# Mutating a nanobody against a YpoC-like domain

A protein surface that mixes hydrocarbon with charge poses a double problem: a partner must cover the nonpolar groups without stranding the charged ones away from water. The largely helical site on this YpoC-like domain-containing protein was such a surface, with aliphatic and aromatic side chains set among glutamates and lysines.

Target sequence: MAKRSEEISRLLEEWENIKNHLNQLFQERDTKNASKWMEKGIGLFEQFLLWTNEGALTPNDSIPNHQLTYKPVNIDERLAFIKARPALYHSYRQLSELMVEQEKLFAKKNIVKKNV

Starting nanobody: EVQLVESGGGLVQAGGSLRLFCAASGFTIRHYIMAWLRQAPGKRREWVAYILIRGIADYADSVRDRFTISRDNAKNTVSLQMNSLKPEDTAIYFCAAIGYALSPDTGGLVPNNHWGQGTQVTVSS

Co-folded model of the target and the binder:
Amino acid sequence: MAKRSEEISRLLEEWENIKNHLNQLFQERDTKNASKWMEKGIGLFEQFLLWTNEGALTPNDSIPNHQLTYKPVNIDERLAFIKARPALYHSYRQLSELMVEQEKLFAKKNIVKKNV
Amino acid sequence: EVQLVESGGGLVQAGGSLRLFCAASGFTIRHYIMAWLRQAPGKRREWVAYILIRGIADYADSVRDRFTISRDNAKNTVSLQMNSLKPEDTAIYFCAAIGYALSPDTGGLVPNNHWGQGTQVTVSS
Repeated sequence: MAKRSEEISRLLEEWENIKNHLNQLFQERDTKNASKWMEKGIGLFEQFLLWTNEGALTPNDSIPNHQLTYKPVNIDERLAFIKARPALYHSYRQLSELMVEQEKLFAKKNIVKKNV
Repeated sequence: EVQLVESGGGLVQAGGSLRLFCAASGFTIRHYIMAWLRQAPGKRREWVAYILIRGIADYADSVRDRFTISRDNAKNTVSLQMNSLKPEDTAIYFCAAIGYALSPDTGGLVPNNHWGQGTQVTVSS
């Protein structure tokens, strides 16, 4: 069983590690390894997206996948582009933006919309 | 055990500056989004600033360009530099740590938040 607190913090720390690798790999123009690390990063984002939204669901609801409440603007198009071309620097920049946007959405969910 | 303790509040003239500090004990802030909120007399509590785990900050429009949130993970502290203070900034300021836990029942995320007791900031005209 995963620990009760800090799973998202572990996810975000792993993303920082992935970013450090990707920054160097793109500077070195190592597209094969950049693609591998991008696949890991995409997986982290998708987990974060899912986790952010499942925590907001009521205990007795079944929520269709496409009705996620806390998601970046144009997520379907942006994520499809990233997945189709993971070795592009532009895809890395977009994934980085998605991660920041998702963290901000989580902050808004917990700070702005609901009093803590 | 787990605590957030704010300090640095006080009375200041309009146009002045204050720096608030928030010290955490019993947990490490590096795993948390950190935030400052405030509550003026007779008003609802409102968010002021937050800073992401990676250090990217955002601000309410009413304080943008006047307030700066910072985190020091090594010292386990968060600060709020408040410049160009106005009487409407008068409030109790609260530090908050916003974290996540997995629900054992659903596997989804639930809030795991900590709050300080607050520090009073009063801005006189």

All structures and binding effects here were computed and would need confirming by experiment. Numbering runs sequentially along each chain, not by an antibody scheme. Each design mutated the best binder so far, called the reference.

## L102I

With L102I, the binder was predicted to perform like the reference. This CDR3 side chain traded packing against target E7 for packing against R4, apparently an even exchange. Leucine stayed.

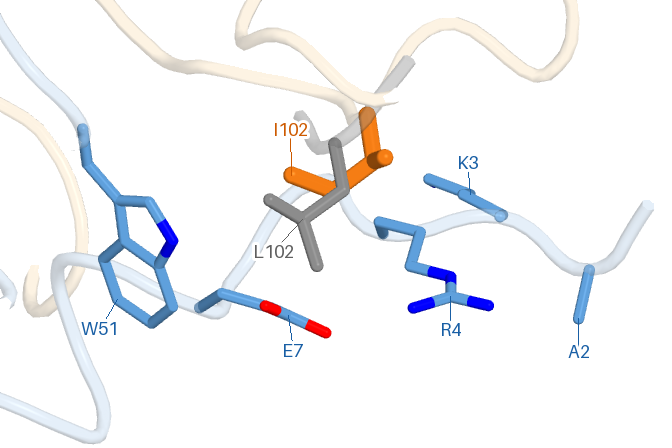
L102I with target A2, K3, R4, E7 and W51; close-ups show old side chains gray, new ones orange and target residues blue. In every panel, a dashed line is a polar contact in that particular model; the text follows the consensus of the predictions, so the two can differ.

## R30V+Y50R+G108P

For R30V+Y50R+G108P, predicted affinity fell. Binder R30 and G108 had only grazed the target, whereas Y50 in CDR2 had rested on target K104, A107 and I111. No reliable pose emerged. Arginine beside a lysine may have been repelled, but the mutations were not separated.

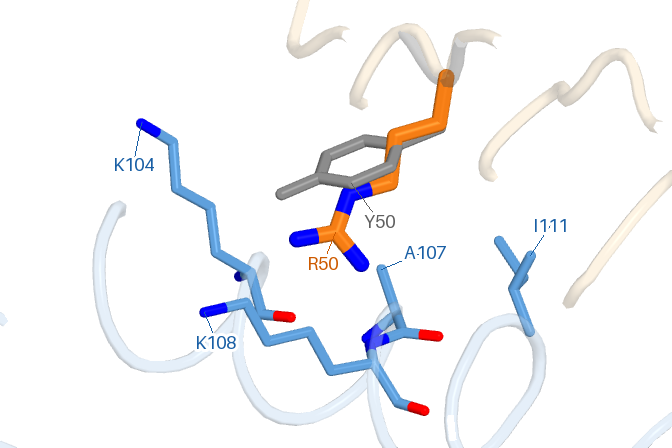
Y50R, overlaid on the earlier pose, with target K104, A107, K108 and I111.

## Y100L

Y100L performed better than the reference in the model. The CDR3 tyrosine had packed against target I8 and F106. Leucine kept F106 and added a backbone hydrogen bond to target S5, while neighbouring binder residues changed partners. The smaller side chain perhaps let the loop settle more closely. Y100L was carried forward.

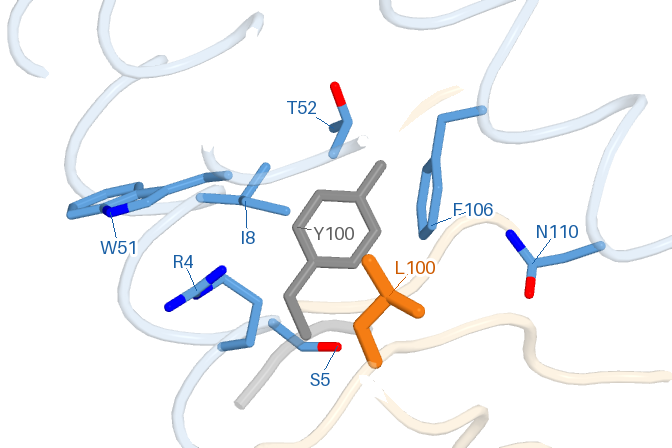
Y100L with target S5, I8, W51 and F106.

## A101V

A101V was predicted to lose much of the reference's affinity. The alanine had touched target M1, and the mutant could not be placed reliably. A branched side chain may have crowded the target's N-terminus.

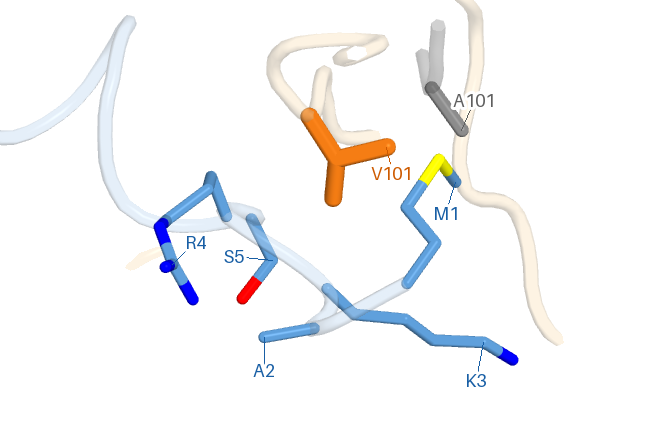
A101V with target M1 through S5.

## P111Y

On assessment, P111Y matched the reference in predicted binding. The CDR3 proline had lain against target K114; tyrosine hydrogen-bonded to E54 and K109 and packed against E54, F106 and N110. Losses elsewhere, including binder R54's contact with target L12, may have offset these gains. Proline stayed.

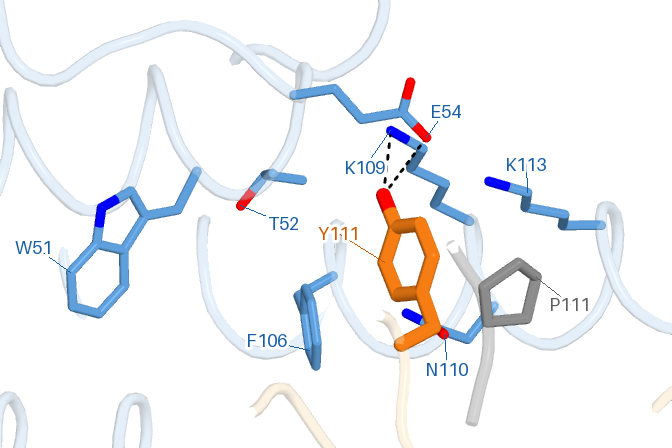
P111Y with target E54, F106, K109 and N110.

## H31Y

For H31Y, computed affinity dropped. The CDR1 histidine had nestled against target S5, E6 and S9, hydrogen-bonding to S9. Tyrosine gave no dependable pose and was possibly too long for this polar niche.

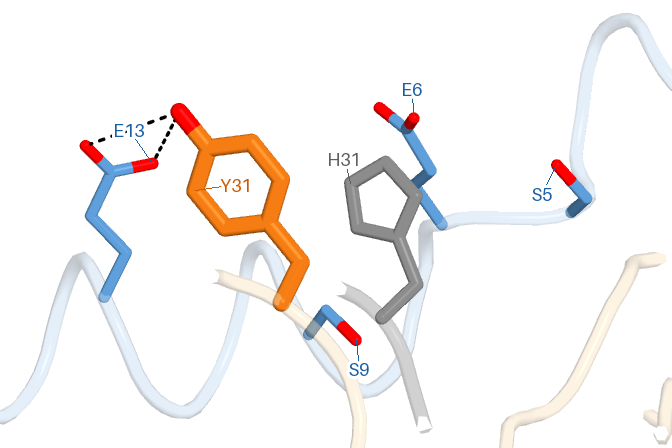
H31Y with target S5, E6, S9 and E13.

## L52Y

L52Y performed far worse than the reference in the model. The CDR2 leucine had packed against target E103 and K104, whose charged tips sit on hydrocarbon stems. A larger, rigid ring may not have fitted there, though the mutant's pose was uncertain.

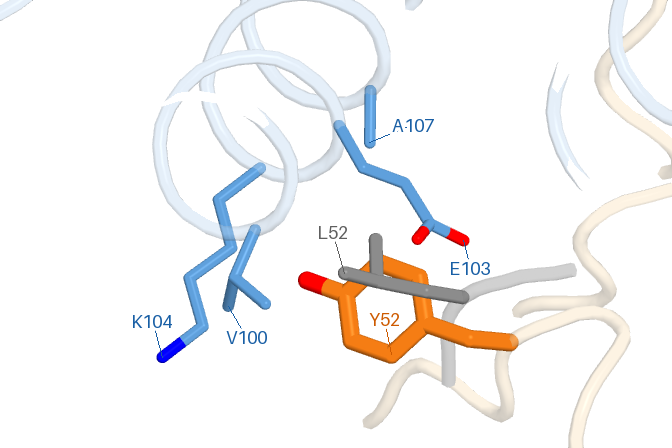
L52Y with target V100, E103, K104 and A107.

## R54K

R54K was predicted to gain affinity. The CDR2 arginine had packed against target L12 and E16 and formed a salt bridge with E16; lysine kept only the E16 packing. CDR3 contacts also shifted, but none of this clearly explained the gain. R54K joined Y100L in the reference.

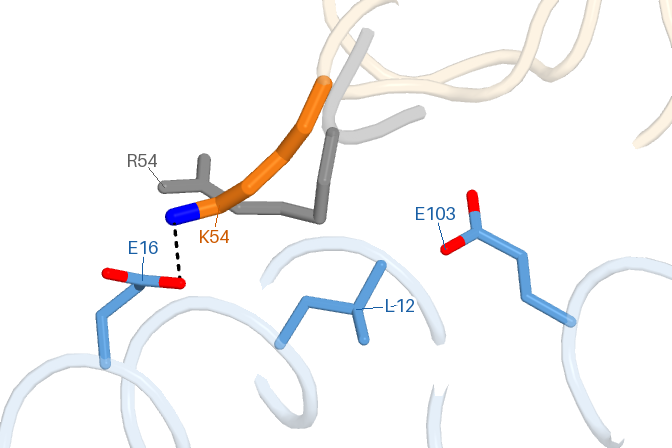
R54K with target L12, E16 and E103.

## I33Y+L52Y+V110W

With I33Y+L52Y+V110W, the binder was predicted to underperform the reference badly. Binder I33 had contacted target E103, F106 and A107, while V110 had no steady partner. No trustworthy pose remained. L52Y had already been costly alone, so the other mutations could not be judged.

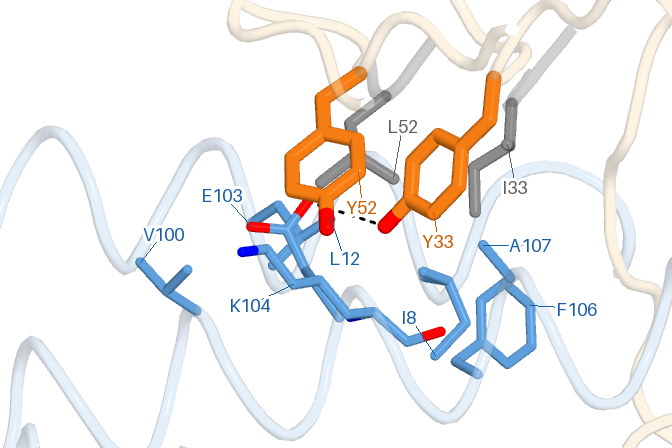
I33Y and L52Y with target E103, K104, F106 and A107.

## N112D

For N112D, predicted affinity stayed level. The CDR3 asparagine had brushed target K3, R4 and S5. Aspartate hydrogen-bonded to the S5 backbone, but binder K54 lost its packing against target E16, perhaps cancelling the benefit. The reference was unchanged.

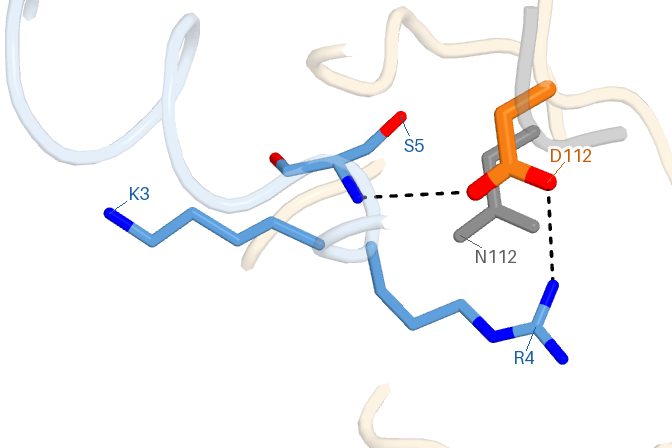
N112D with target K3, R4 and S5.

## N112K

N112K fared far worse than the reference in the model and gave no reliable pose. Since neutral and acidic residues were both tolerated here, repulsion from target K3 and R4 was a plausible cause.

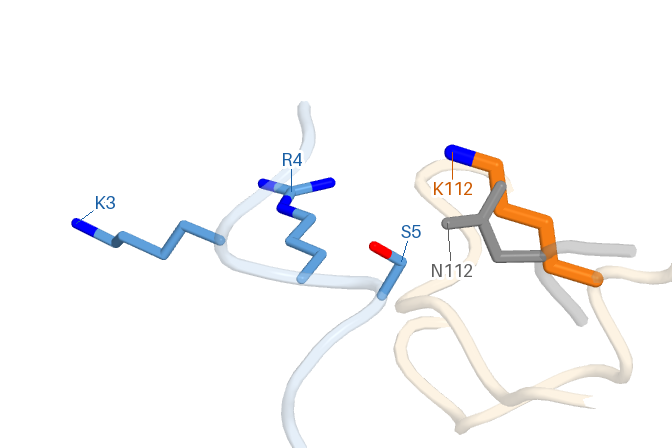
N112K with target K3, R4 and S5.

## A35E+I56E+I98L

A35E+I56E+I98L was expected to lose affinity sharply. Binder A35 had met target I111, binder I56 had met V100, and binder I98 had covered F106, N110 and I111. The mutant's placement was uncertain. Burying carboxylates against hydrocarbon was probably costly, although the altered branching at position 98 could also have mattered.

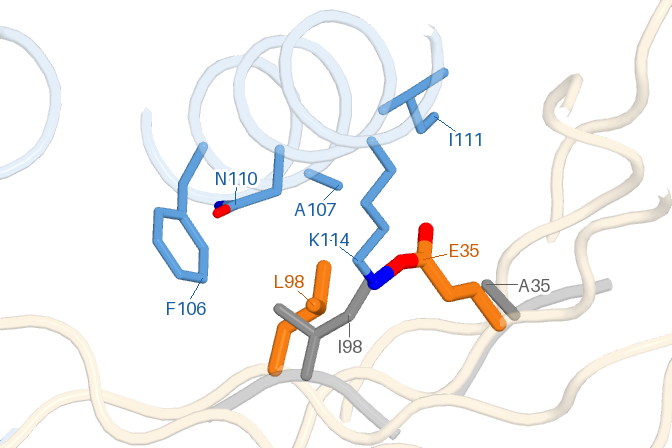
I98L and A35E with target F106, A107, N110, I111 and K114.

## I33W+Y50N+L109G

When assessed, I33W+Y50N+L109G fell far short of the reference in predicted binding, with no convincing pose. It added bulk beside target A107, removed a ring from target K104, A107, K108 and I111, and deleted the side chain contacting target E7, W51 and L57. Crowding, lost packing or both could have been responsible.

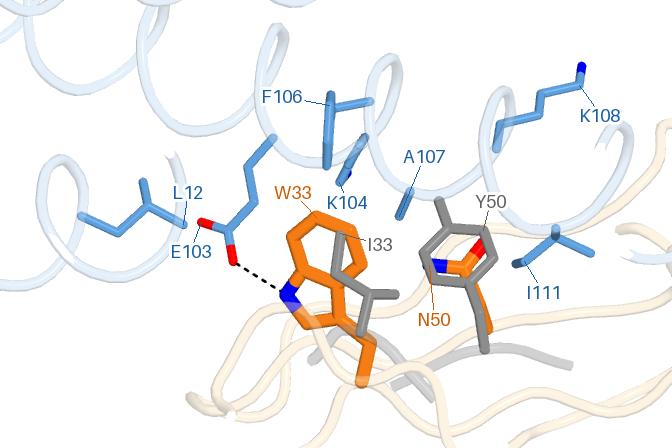
I33W and Y50N with target E103, K104, F106, A107, K108 and I111.

## L109F

For L109F, modelled affinity declined. Phenylalanine preserved the CDR3 leucine's contacts with target E7 and W51 but lost L57, and binder L102 parted from E7. The ring seemed to fit this version of the loop less well, and the reference stood.

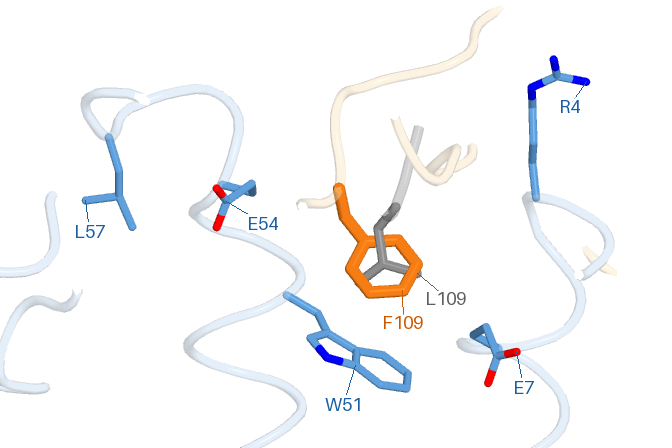
L109F with target R4, E7, W51, E54 and L57.

## L109F+N112D+N113V

L109F+N112D+N113V performed far better than the reference in the model. Binder F109 now packed against target S5, E7, W51 and L57 and shared a backbone hydrogen bond with G55. Binder D112 merely grazed target R4, and V113 gave up the asparagine's hydrogen bond to target N110. Farther away, binder F27 and Y32 reached target R4 and binder D58 formed a salt bridge with K104, while binder A35 and Y50 lost helix contacts.

Alone, L109F had hurt and N112D had been neutral. Valine may have freed the loop to reseat itself, but N113V was never tested singly, so the gain belonged to the combination. All three were carried forward.

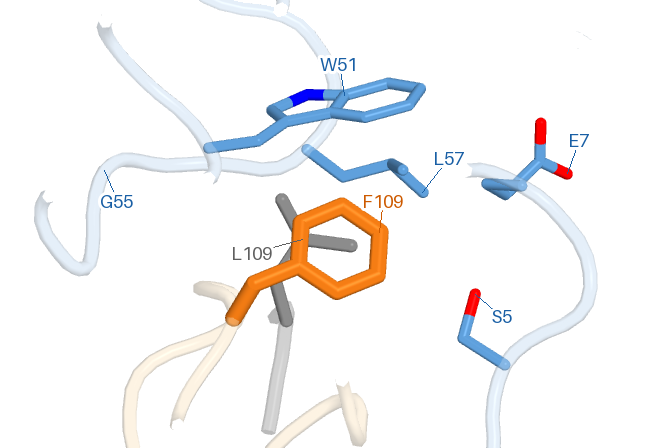
L109F in the triple mutant, with target S5, E7, W51, G55 and L57.

## P111K

P111K was predicted to lose a great deal of affinity. In this reference, proline packed against target E54, F106 and N110. Lysine retained only N110, and binder D58's salt bridge disappeared. Tyrosine had been tolerated in an earlier reference while covering the same patch, suggesting that a ring suited it better than a flexible cation.

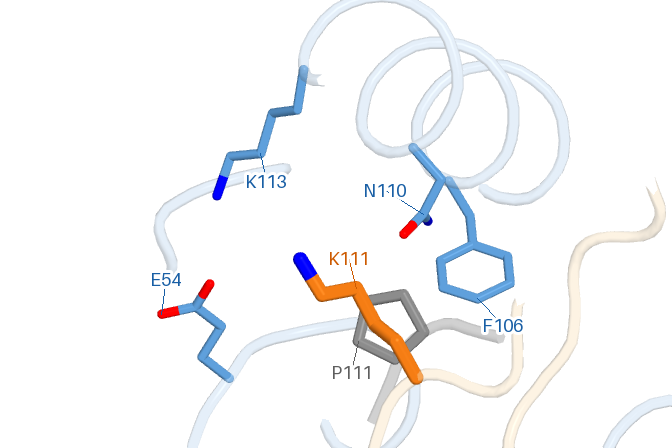
P111K with target E54, F106, N110 and K113.

## R54K+Y100L+L109F+N112D+N113V

The best design carried these five mutations. It was predicted to bind far better than the starting nanobody, with a confidently modelled interface.

Final sequence: EVQLVESGGGLVQAGGSLRLFCAASGFTIRHYIMAWLRQAPGKRREWVAYILIKGIADYADSVRDRFTISRDNAKNTVSLQMNSLKPEDTAIYFCAAIGLALSPDTGGFVPDVHWGQGTQVTVSS

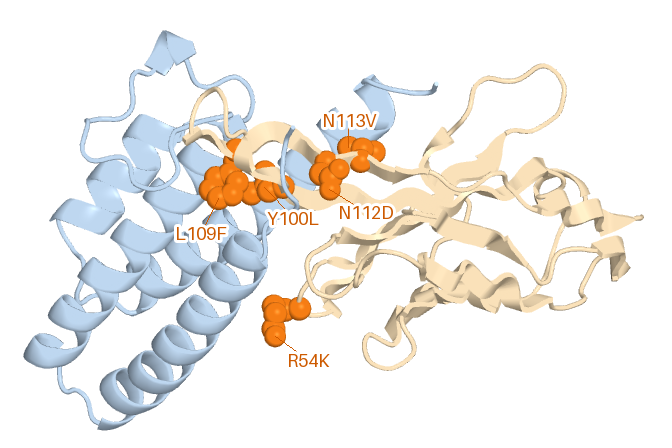
The final complex, with the target pale blue, the binder pale orange and mutated side chains as orange spheres.

## What the target asked of a binder

The predictions favored a CDR3 that laid nonpolar side chains over target I8, W51, L57, F106 and I111, using binder I98, L100, L102, F109 and P111. Backbone hydrogen bonds to target K3, S5 and G55 secured the loop. Leucine was preferred to tyrosine at binder position 100, whereas phenylalanine at 109 was favored only alongside D112 and V113.

Elsewhere on the binder, the models favored a small residue at 101, hydrogen-bonding histidine at 31, leucine at 52 and lysine over arginine at 54. Binder I33, Y50, I53 and I56 supplied further packing, and D58 paired with target K104.

They disfavored extra bulk at binder positions 31, 52 and 101, and lysine at 111 or 112. Large aromatics at 33, acids at 35 or 56, and loss of the ring at 50 were also suspect, though these were tested only in combinations.